Student: How does a binder cover a site where greasy helix faces and tryptophans lie among lysines and a loop with polar groups to satisfy? That is the problem posed by this Bacteroidales acetyltransferase.

Target sequence: MKLSRIKKLIFLHLQHLPMKSRGWRPTLCKWGGVNIKCPKKTFIGEDVIFDTNYPEDIVIEEGVRLTVGVRIVTHFMNPKTGSYDRGQVHVGKGAYIGMGTMVVKPVTIGEGAIVGAGAIVTKDIPSNEVWAGNPARFIRKR

Starting minibinder, 63 residues: MKKEKEIERKAKLFRIFDYEELEKLAKAVAEFAKETDDPYEKKMTLFFLKQVLEIMEEKAKNN

Co-folded model of the target and the binder:
């Protein structure tokens, strides 16, 4: 379905309704412009917030779990110019993103990675690693 | 119910969608209703579908 920007924003607003976290909410987010590869195999918890300016810069592979309150930003104001920079956030297959995590830089979160609750992600996270904290740092291999 | 009233209120935003877009949305929502085993999720999904179908009917009457 090709949608205008305002119609996509409606879906990004409506995904906050008390909807089924697997399949249903991810489908609303996909219609809202988030690049969700397989909504039926994606979990998006309540209060997850995606960047509304450039939702297509957020790529979510199958098997990903974005738990309650995760926030993903893909545009950044350059304080010297006042212009916005864009960057992609890519969440690899099967990655688990703990509740309340904020992704605040363009990063790749590798396949099977685990991000601890409340983390502030500023760097790429390799596949099958566990990272946590503010800023998120390596804890262990899975 | 509080959640039903929220759905009803927010569903009014679909009035800016055209009939074909609403038809595609309604089909997808109906599929979710068939696939869910949870009675509460099914009830809420069908209530959402009802709101979409009512707006589709309104658009058909105005054409």
């Amino acid at each position: 379905m090709k949608l205008s920007r305002i119609k996509k924003l409606i879906f990004l607003h409506l995904q906050h309704l008390p909807m089924k976290s697997r399949g249903w909410r991810p489908t609303l987010c996909k219609w809202g412009g988030v690049n969700i590869k397989c909504p039926k195999k994606t979990f998006i918890g309540e209060d997850v917030i995606f960047d509304t300016n450039y939702p297509e810069d957020i790529v979510i592979e199958e098997g990903v779990r974005l738990t309650v309150g995760v926030r993903i930003v893909t545009h950044f104001m350059n304080p010297k110019t006042g212009s916005y920079d864009r960057g992609q956030v890519h969440v690899g297959k099967g990655a688990y993103i703990g509740m309340g995590t904020m992704v605040v830089k363009p990063v790749t979160i590798g396949e099977g990675a685990i991000v601890g609750a409340g983390a502030i992600v500023t760097k790429d996270i390799p596949s099958n690693e566990v990272w946590a904290g503010n800023p998120a740092r390596f804890i262990r291999k899975r | 119910m509080k959640k039903e009233k929220e759905i009803e209120r927010k569903a009014k935003l679909f009035r800016i969608f055209d009939y074909e877009e609403l038809e595609k949305l309604a089909k997808a929502v109906a599929e979710f209703a068939k696939e869910t085993d949870d009675p509460y999720e099914k009830k809420m999904t069908l209530f959402f579908l009802k709101q979409v179908l009512e707006i589709m009917e309104e658009k058909a009457k105005n054409n």

Tutor: It has to bury nonpolar surface while leaving polar groups either a partner or access to water. All structures and binding changes here are computed predictions, not measurements. Residues are the binder's unless we call them the target's.

Student: The starting design is our template until something beats it. Loop residue F17 touches target K7, I10 and F11, and L25 in helix 2 touches target F11 and W31. Is F17E/L25V affinity-enhancing, affinity-reducing or affinity-neutral?

Tutor: Affinity-reducing, in the prediction, with no reliable placement on the target. Both edits remove nonpolar surface around target F11, a likely cause, though their effects can't be separated.

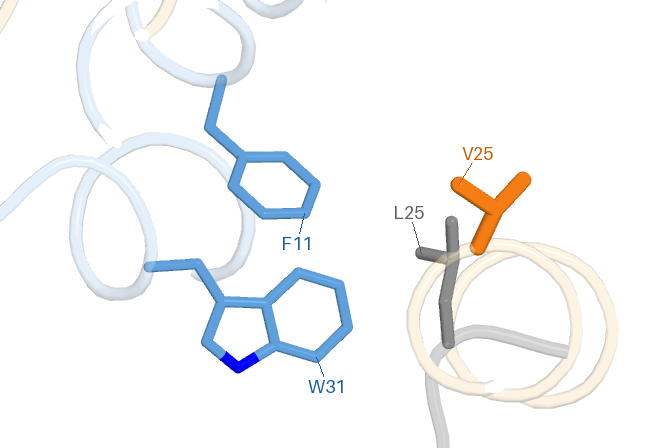
L25V near target F11 and W31, overlaid on the earlier pose, with the old side chain gray, the new one orange and target residues blue. Dashes in these pictures mark polar contacts in a single prediction; only those that persist from model to model count as bonds in the text.

Student: F14 in helix 1 rests against target F11 and L14. Up, down or flat: binding after F14L?

Tutor: Predicted binding goes far up, making this the template. The leucine keeps only target L14, while K10 loses that same neighbour and its hydrogen bond to target H13. Lost contacts don't explain the gain; perhaps a smaller side chain seats better.

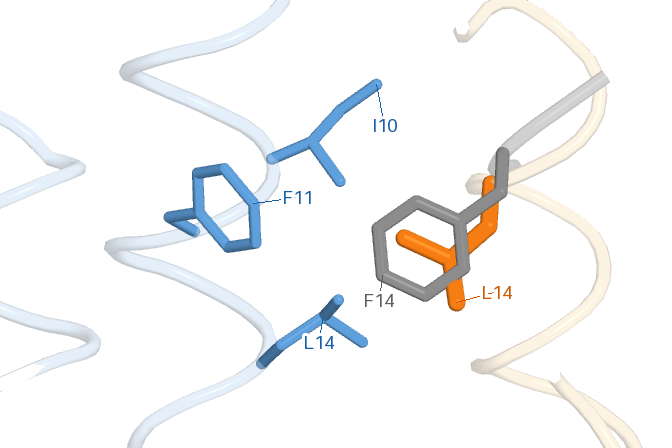
F14L beside target I10, F11 and L14.

Student: A28 in helix 2 meets target W31. Is A28D bad news for binding?

Tutor: Yes, modelled binding suffers. D28 hydrogen-bonds to target W31, K24 reaches that ring and L14 reaches target F11, but I16 loses target I6. Stripping water from a carboxylate may cost more than the hydrogen bond repays.

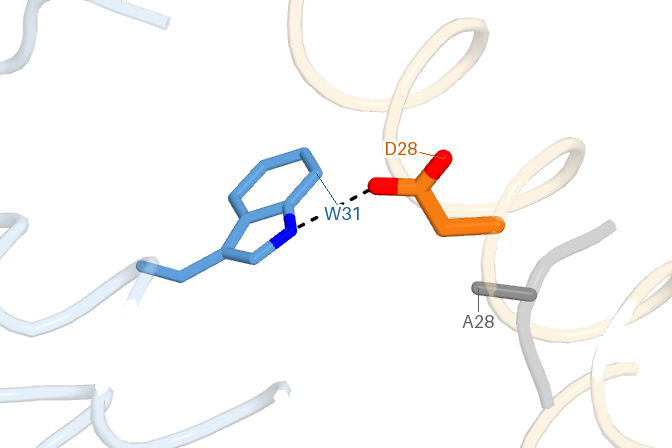
A28D beside target W31.

Student: K24 in helix 2 lies against target M1. Does K24Y make the binder less effective?

Tutor: No, it is predicted to be about equally effective, so the template keeps lysine. Tyrosine also touches target M1, suggesting that either side chain serves.

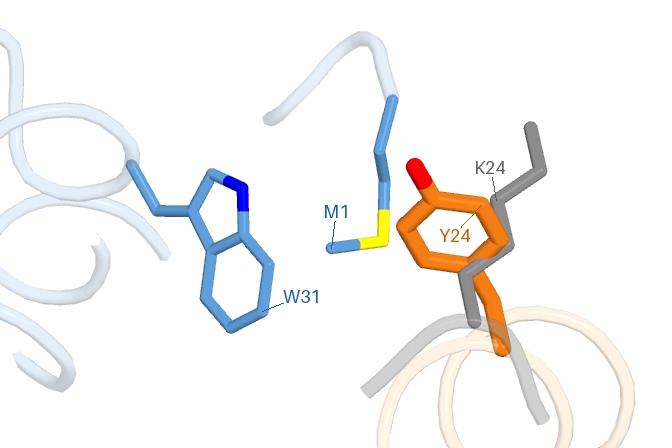
K24Y with target M1 and W31.

Student: L13 in helix 1 touches target I10. E21 in helix 2 nestles against target M1, L3 and K7, forming a salt bridge with that lysine. How would you categorise L13E/E21D?

Tutor: As strongly affinity-reducing in the model, which finds no dependable pose. Charge beside target I10 could be responsible, as could a shorter acid straining to reach target K7.

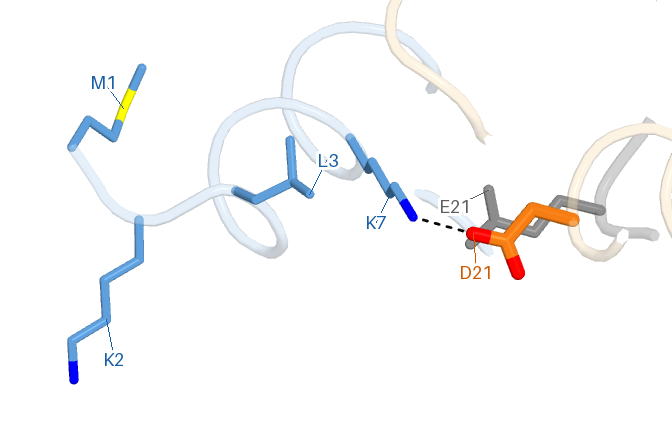
E21D with target M1, K2, L3 and K7.

Student: E21W/M44W replaces that bridging glutamate and a helix 3 methionine that grazes target P18. Up, down or flat?

Tutor: Far down, by prediction, and the binding position is uncertain. Tryptophan cannot form the salt bridge, and either ring might crowd the interface.

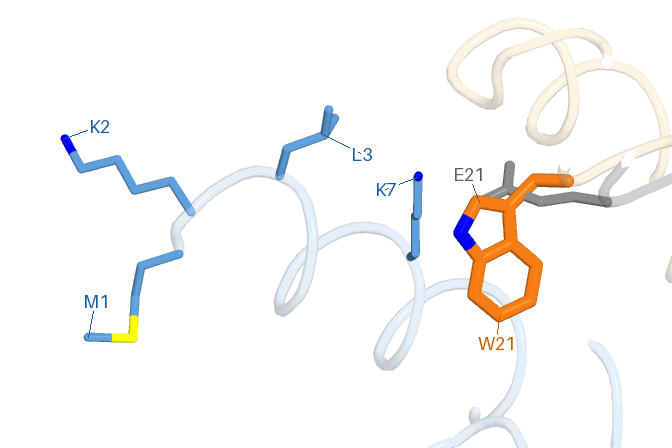
E21W with target M1, K2, L3 and K7.

Student: K3 in helix 1 contacts target P18, and loop residue T36 just brushes target K20. Is K3L/T36W bad news?

Tutor: Yes, predicted binding suffers. L3 retains target P18 and W36 lies against target K20 and W24, while E21 loses target M1. The contacts give no clear cause, though tryptophan may be too bulky there.

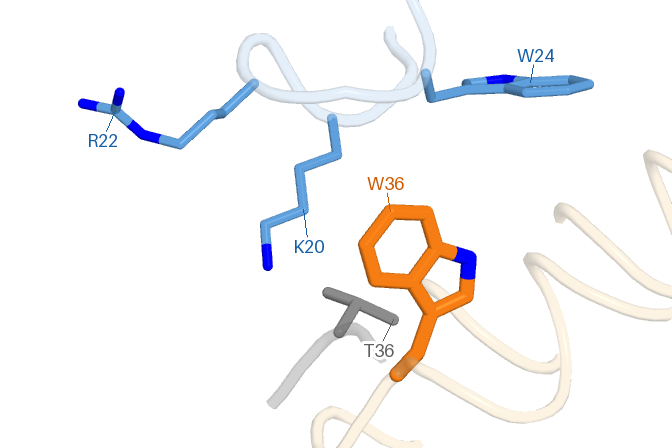
T36W with target K20, R22 and W24.

Student: In this template F17 touches target L3, K7, I10 and F11, and E21 pairs with target K7. Does F17E/E21F render the binder less effective?

Tutor: Yes, far less effective in the prediction, with no trustworthy pose. The binder still has an acid and a ring, so their exact placement probably matters.

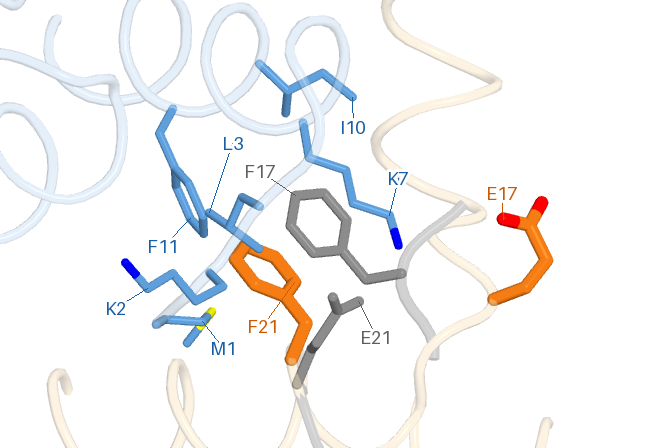
F17E/E21F overlaid on the earlier pose, with target M1, L3, K7, I10 and F11.

Student: How would you categorise E21F alone, replacing the glutamate beside target M1, L3 and K7?

Tutor: Strongly affinity-reducing, as computed, and again the binder can't be placed reliably. This isolates position 21: nonpolar bulk apparently cannot substitute for an acid paired with target K7.

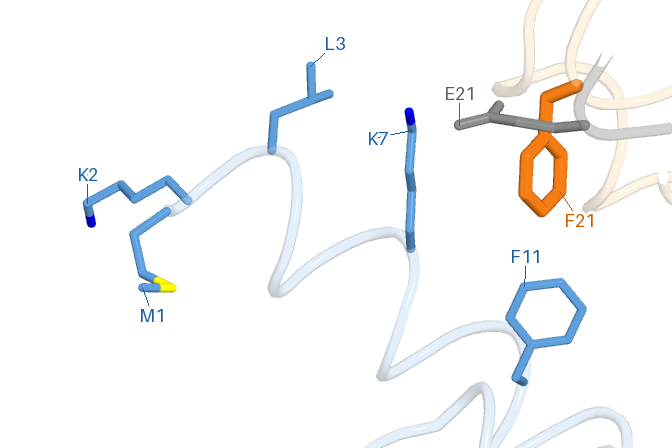
E21F with target M1, L3, K7 and F11.

Student: In helix 2, L25 contacts target F11 and W31, and F32 covers target G23, W24 and T27. Up, down or flat after L25W/F32Y?

Tutor: Predicted binding is far down, without a convincing pose. Both side chains grow, so either may overfill its space.

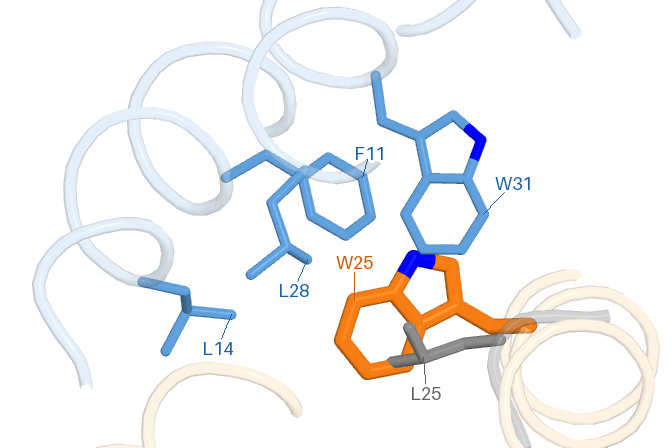
L25W among target F11, L14, L28 and W31.

Student: In helix 3, E41 touches target K20 and T45 scarcely reaches target W24. Is E41D/T45F bad news?

Tutor: No, good news: modelled binding rises greatly, and this becomes the template. D41 touches target M19 and K20 and hydrogen-bonds to the backbone of target K20 and S21. F45 covers target M19, S21 and W24. M44 also gains target M19, while E6 loses target L17. The short acid plausibly anchors the loop while the ring buries nonpolar surface, but neither can be credited alone.

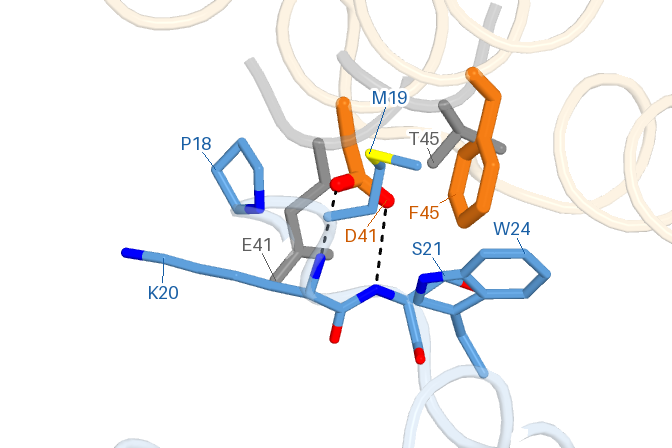
E41D/T45F with target P18, M19, K20, S21 and W24.

Student: Binder L14 meets target L14, and E21 still bridges to target K7. Does L14D/E21I make the binder less effective?

Tutor: Yes, it is predicted to be far less effective. The binder sits differently, and neither new residue keeps a consistent target contact. Losing both a hydrophobic contact and the salt bridge probably undoes the original arrangement.

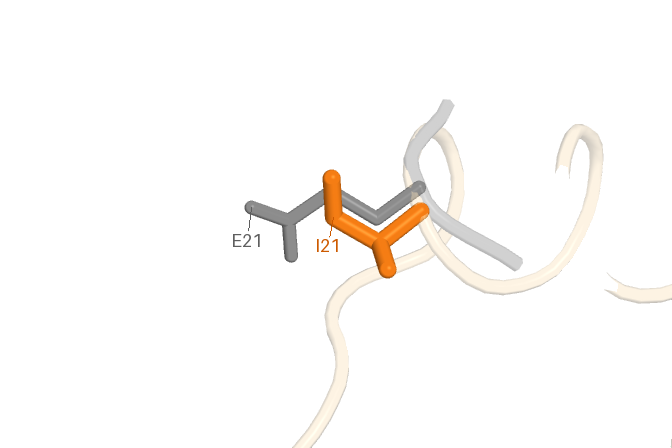
E21I with the old binder overlaid on the new pose and no target residue near enough to draw.

Student: I16 in helix 1 touches target I6, K7 and I10, and L25 spans target F11 and W31. Which category fits I16M/L25A?

Tutor: Strongly affinity-reducing, the model suggests, with no secure placement. Alanine may leave a gap by the target's rings, and flexible methionine may fit less snugly than isoleucine.

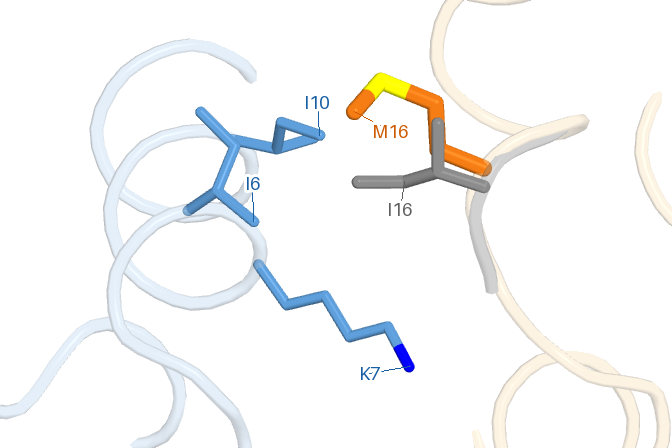
I16M overlaid on the earlier pose, with target I6, K7 and I10.

Student: Loop residue D18 skims target K7, and E54 in helix 3 has no lasting target contact. Up, down or flat after D18E/E54K?

Tutor: About flat in the prediction, so the template stays. E18 still only skims target K7 and K54 finds no regular partner, suggesting that both positions are peripheral.

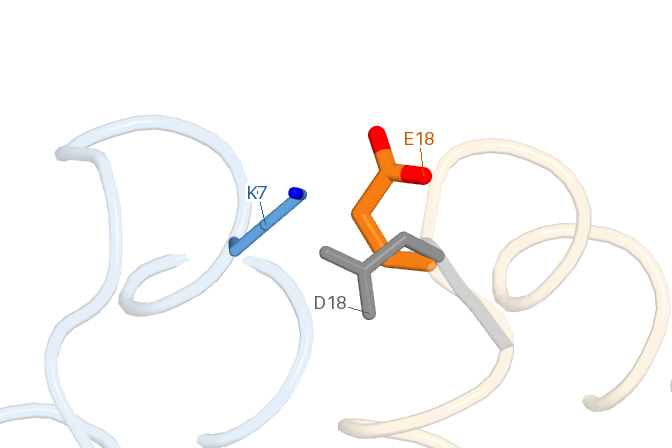
D18E near target K7.

Student: L25 sits against target F11 and W31, while E35 in helix 2 forms a salt bridge with target K40. Is L25F/E35P bad news?

Tutor: Yes, computed binding suffers. F25 adds target W24 and L28, but the salt bridge disappears, I7 loses target L17, and D41 no longer rests against target K20. Proline may also distort the helix, so phenylalanine's own effect is unclear.

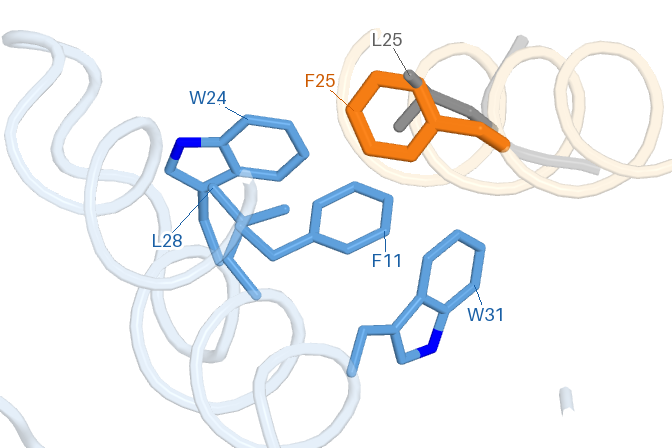
L25F among target F11, W24, L28 and W31.

Student: M1, at the binder's tip, has no persistent target contact, and A28 touches target W31. Does M1S/A28T render the binder less effective?

Tutor: No, more effective by prediction, and it becomes the template. S1 stays unengaged, T28 keeps target W31, and T36 and D41 each gain a hydrogen bond to target S21. Threonine may fit against the ring without aspartate's charge penalty, though its contribution isn't isolated.

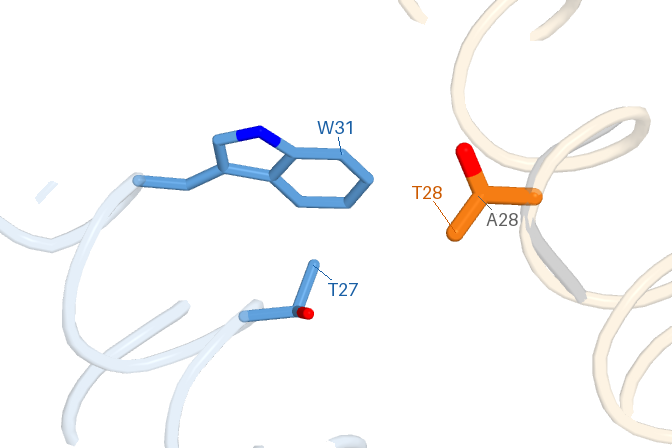
A28T beside target T27 and W31.

Student: D18 lightly brushes target K7, and F45 covers target M19, S21 and W24. How would you categorise D18I/F45I?

Tutor: Roughly affinity-neutral in the model, leaving the template unchanged. I18 stays marginal and I45 keeps only target S21. E6 gains target L17, F32 gains target S21, and I7 trades target P18 for target M19. V29 loses target W24, and T36 loses its hydrogen bond. These shifts may cancel out.

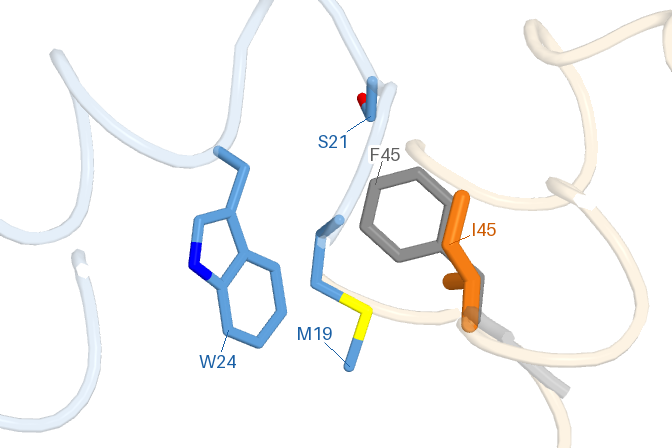
F45I with target M19, S21 and W24.

Student: Which design comes out best overall?

Tutor: The one carrying M1S/F14L/A28T/E41D/T45F. Its interface is confidently modelled, and it is predicted to bind far better than the start.

Final sequence: SKKEKEIERKAKLLRIFDYEELEKLAKTVAEFAKETDDPYDKKMFLFFLKQVLEIMEEKAKNN

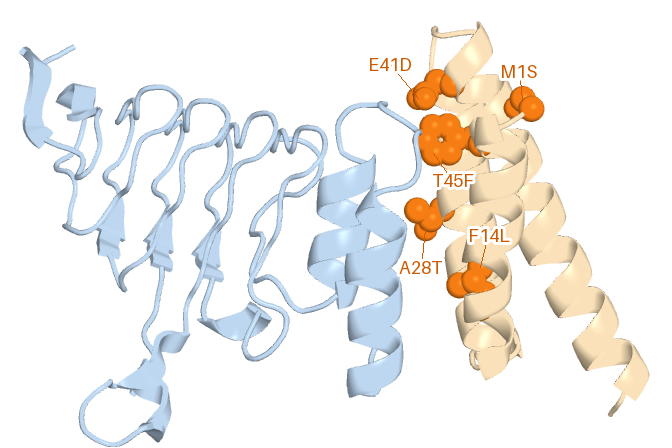
The final complex, with the target pale blue, the binder pale orange and side chains that differ from the start as orange spheres.

Student: So what does this target want from a binder?

Tutor: The predictions favor glutamate at 21, paired with target K7, and leucine over phenylalanine at 14; single edits support both. Paired edits suggest keeping L13, I16, F17, L25 and F32 as a hydrophobic face against the target's helices. They also favor a small, uncharged residue at 28 beside target W31, and aspartate at 41 to hydrogen-bond with the target's loop, together with a hydrophobe at 45 that apparently need not be aromatic.

They argue against replacing E21, putting acids on the hydrophobic face and, less certainly, resizing L25, adding bulk at 36 or placing proline in helix 2. Extra contacts alone do not ensure better predicted binding: each side chain has to suit its patch in size and charge.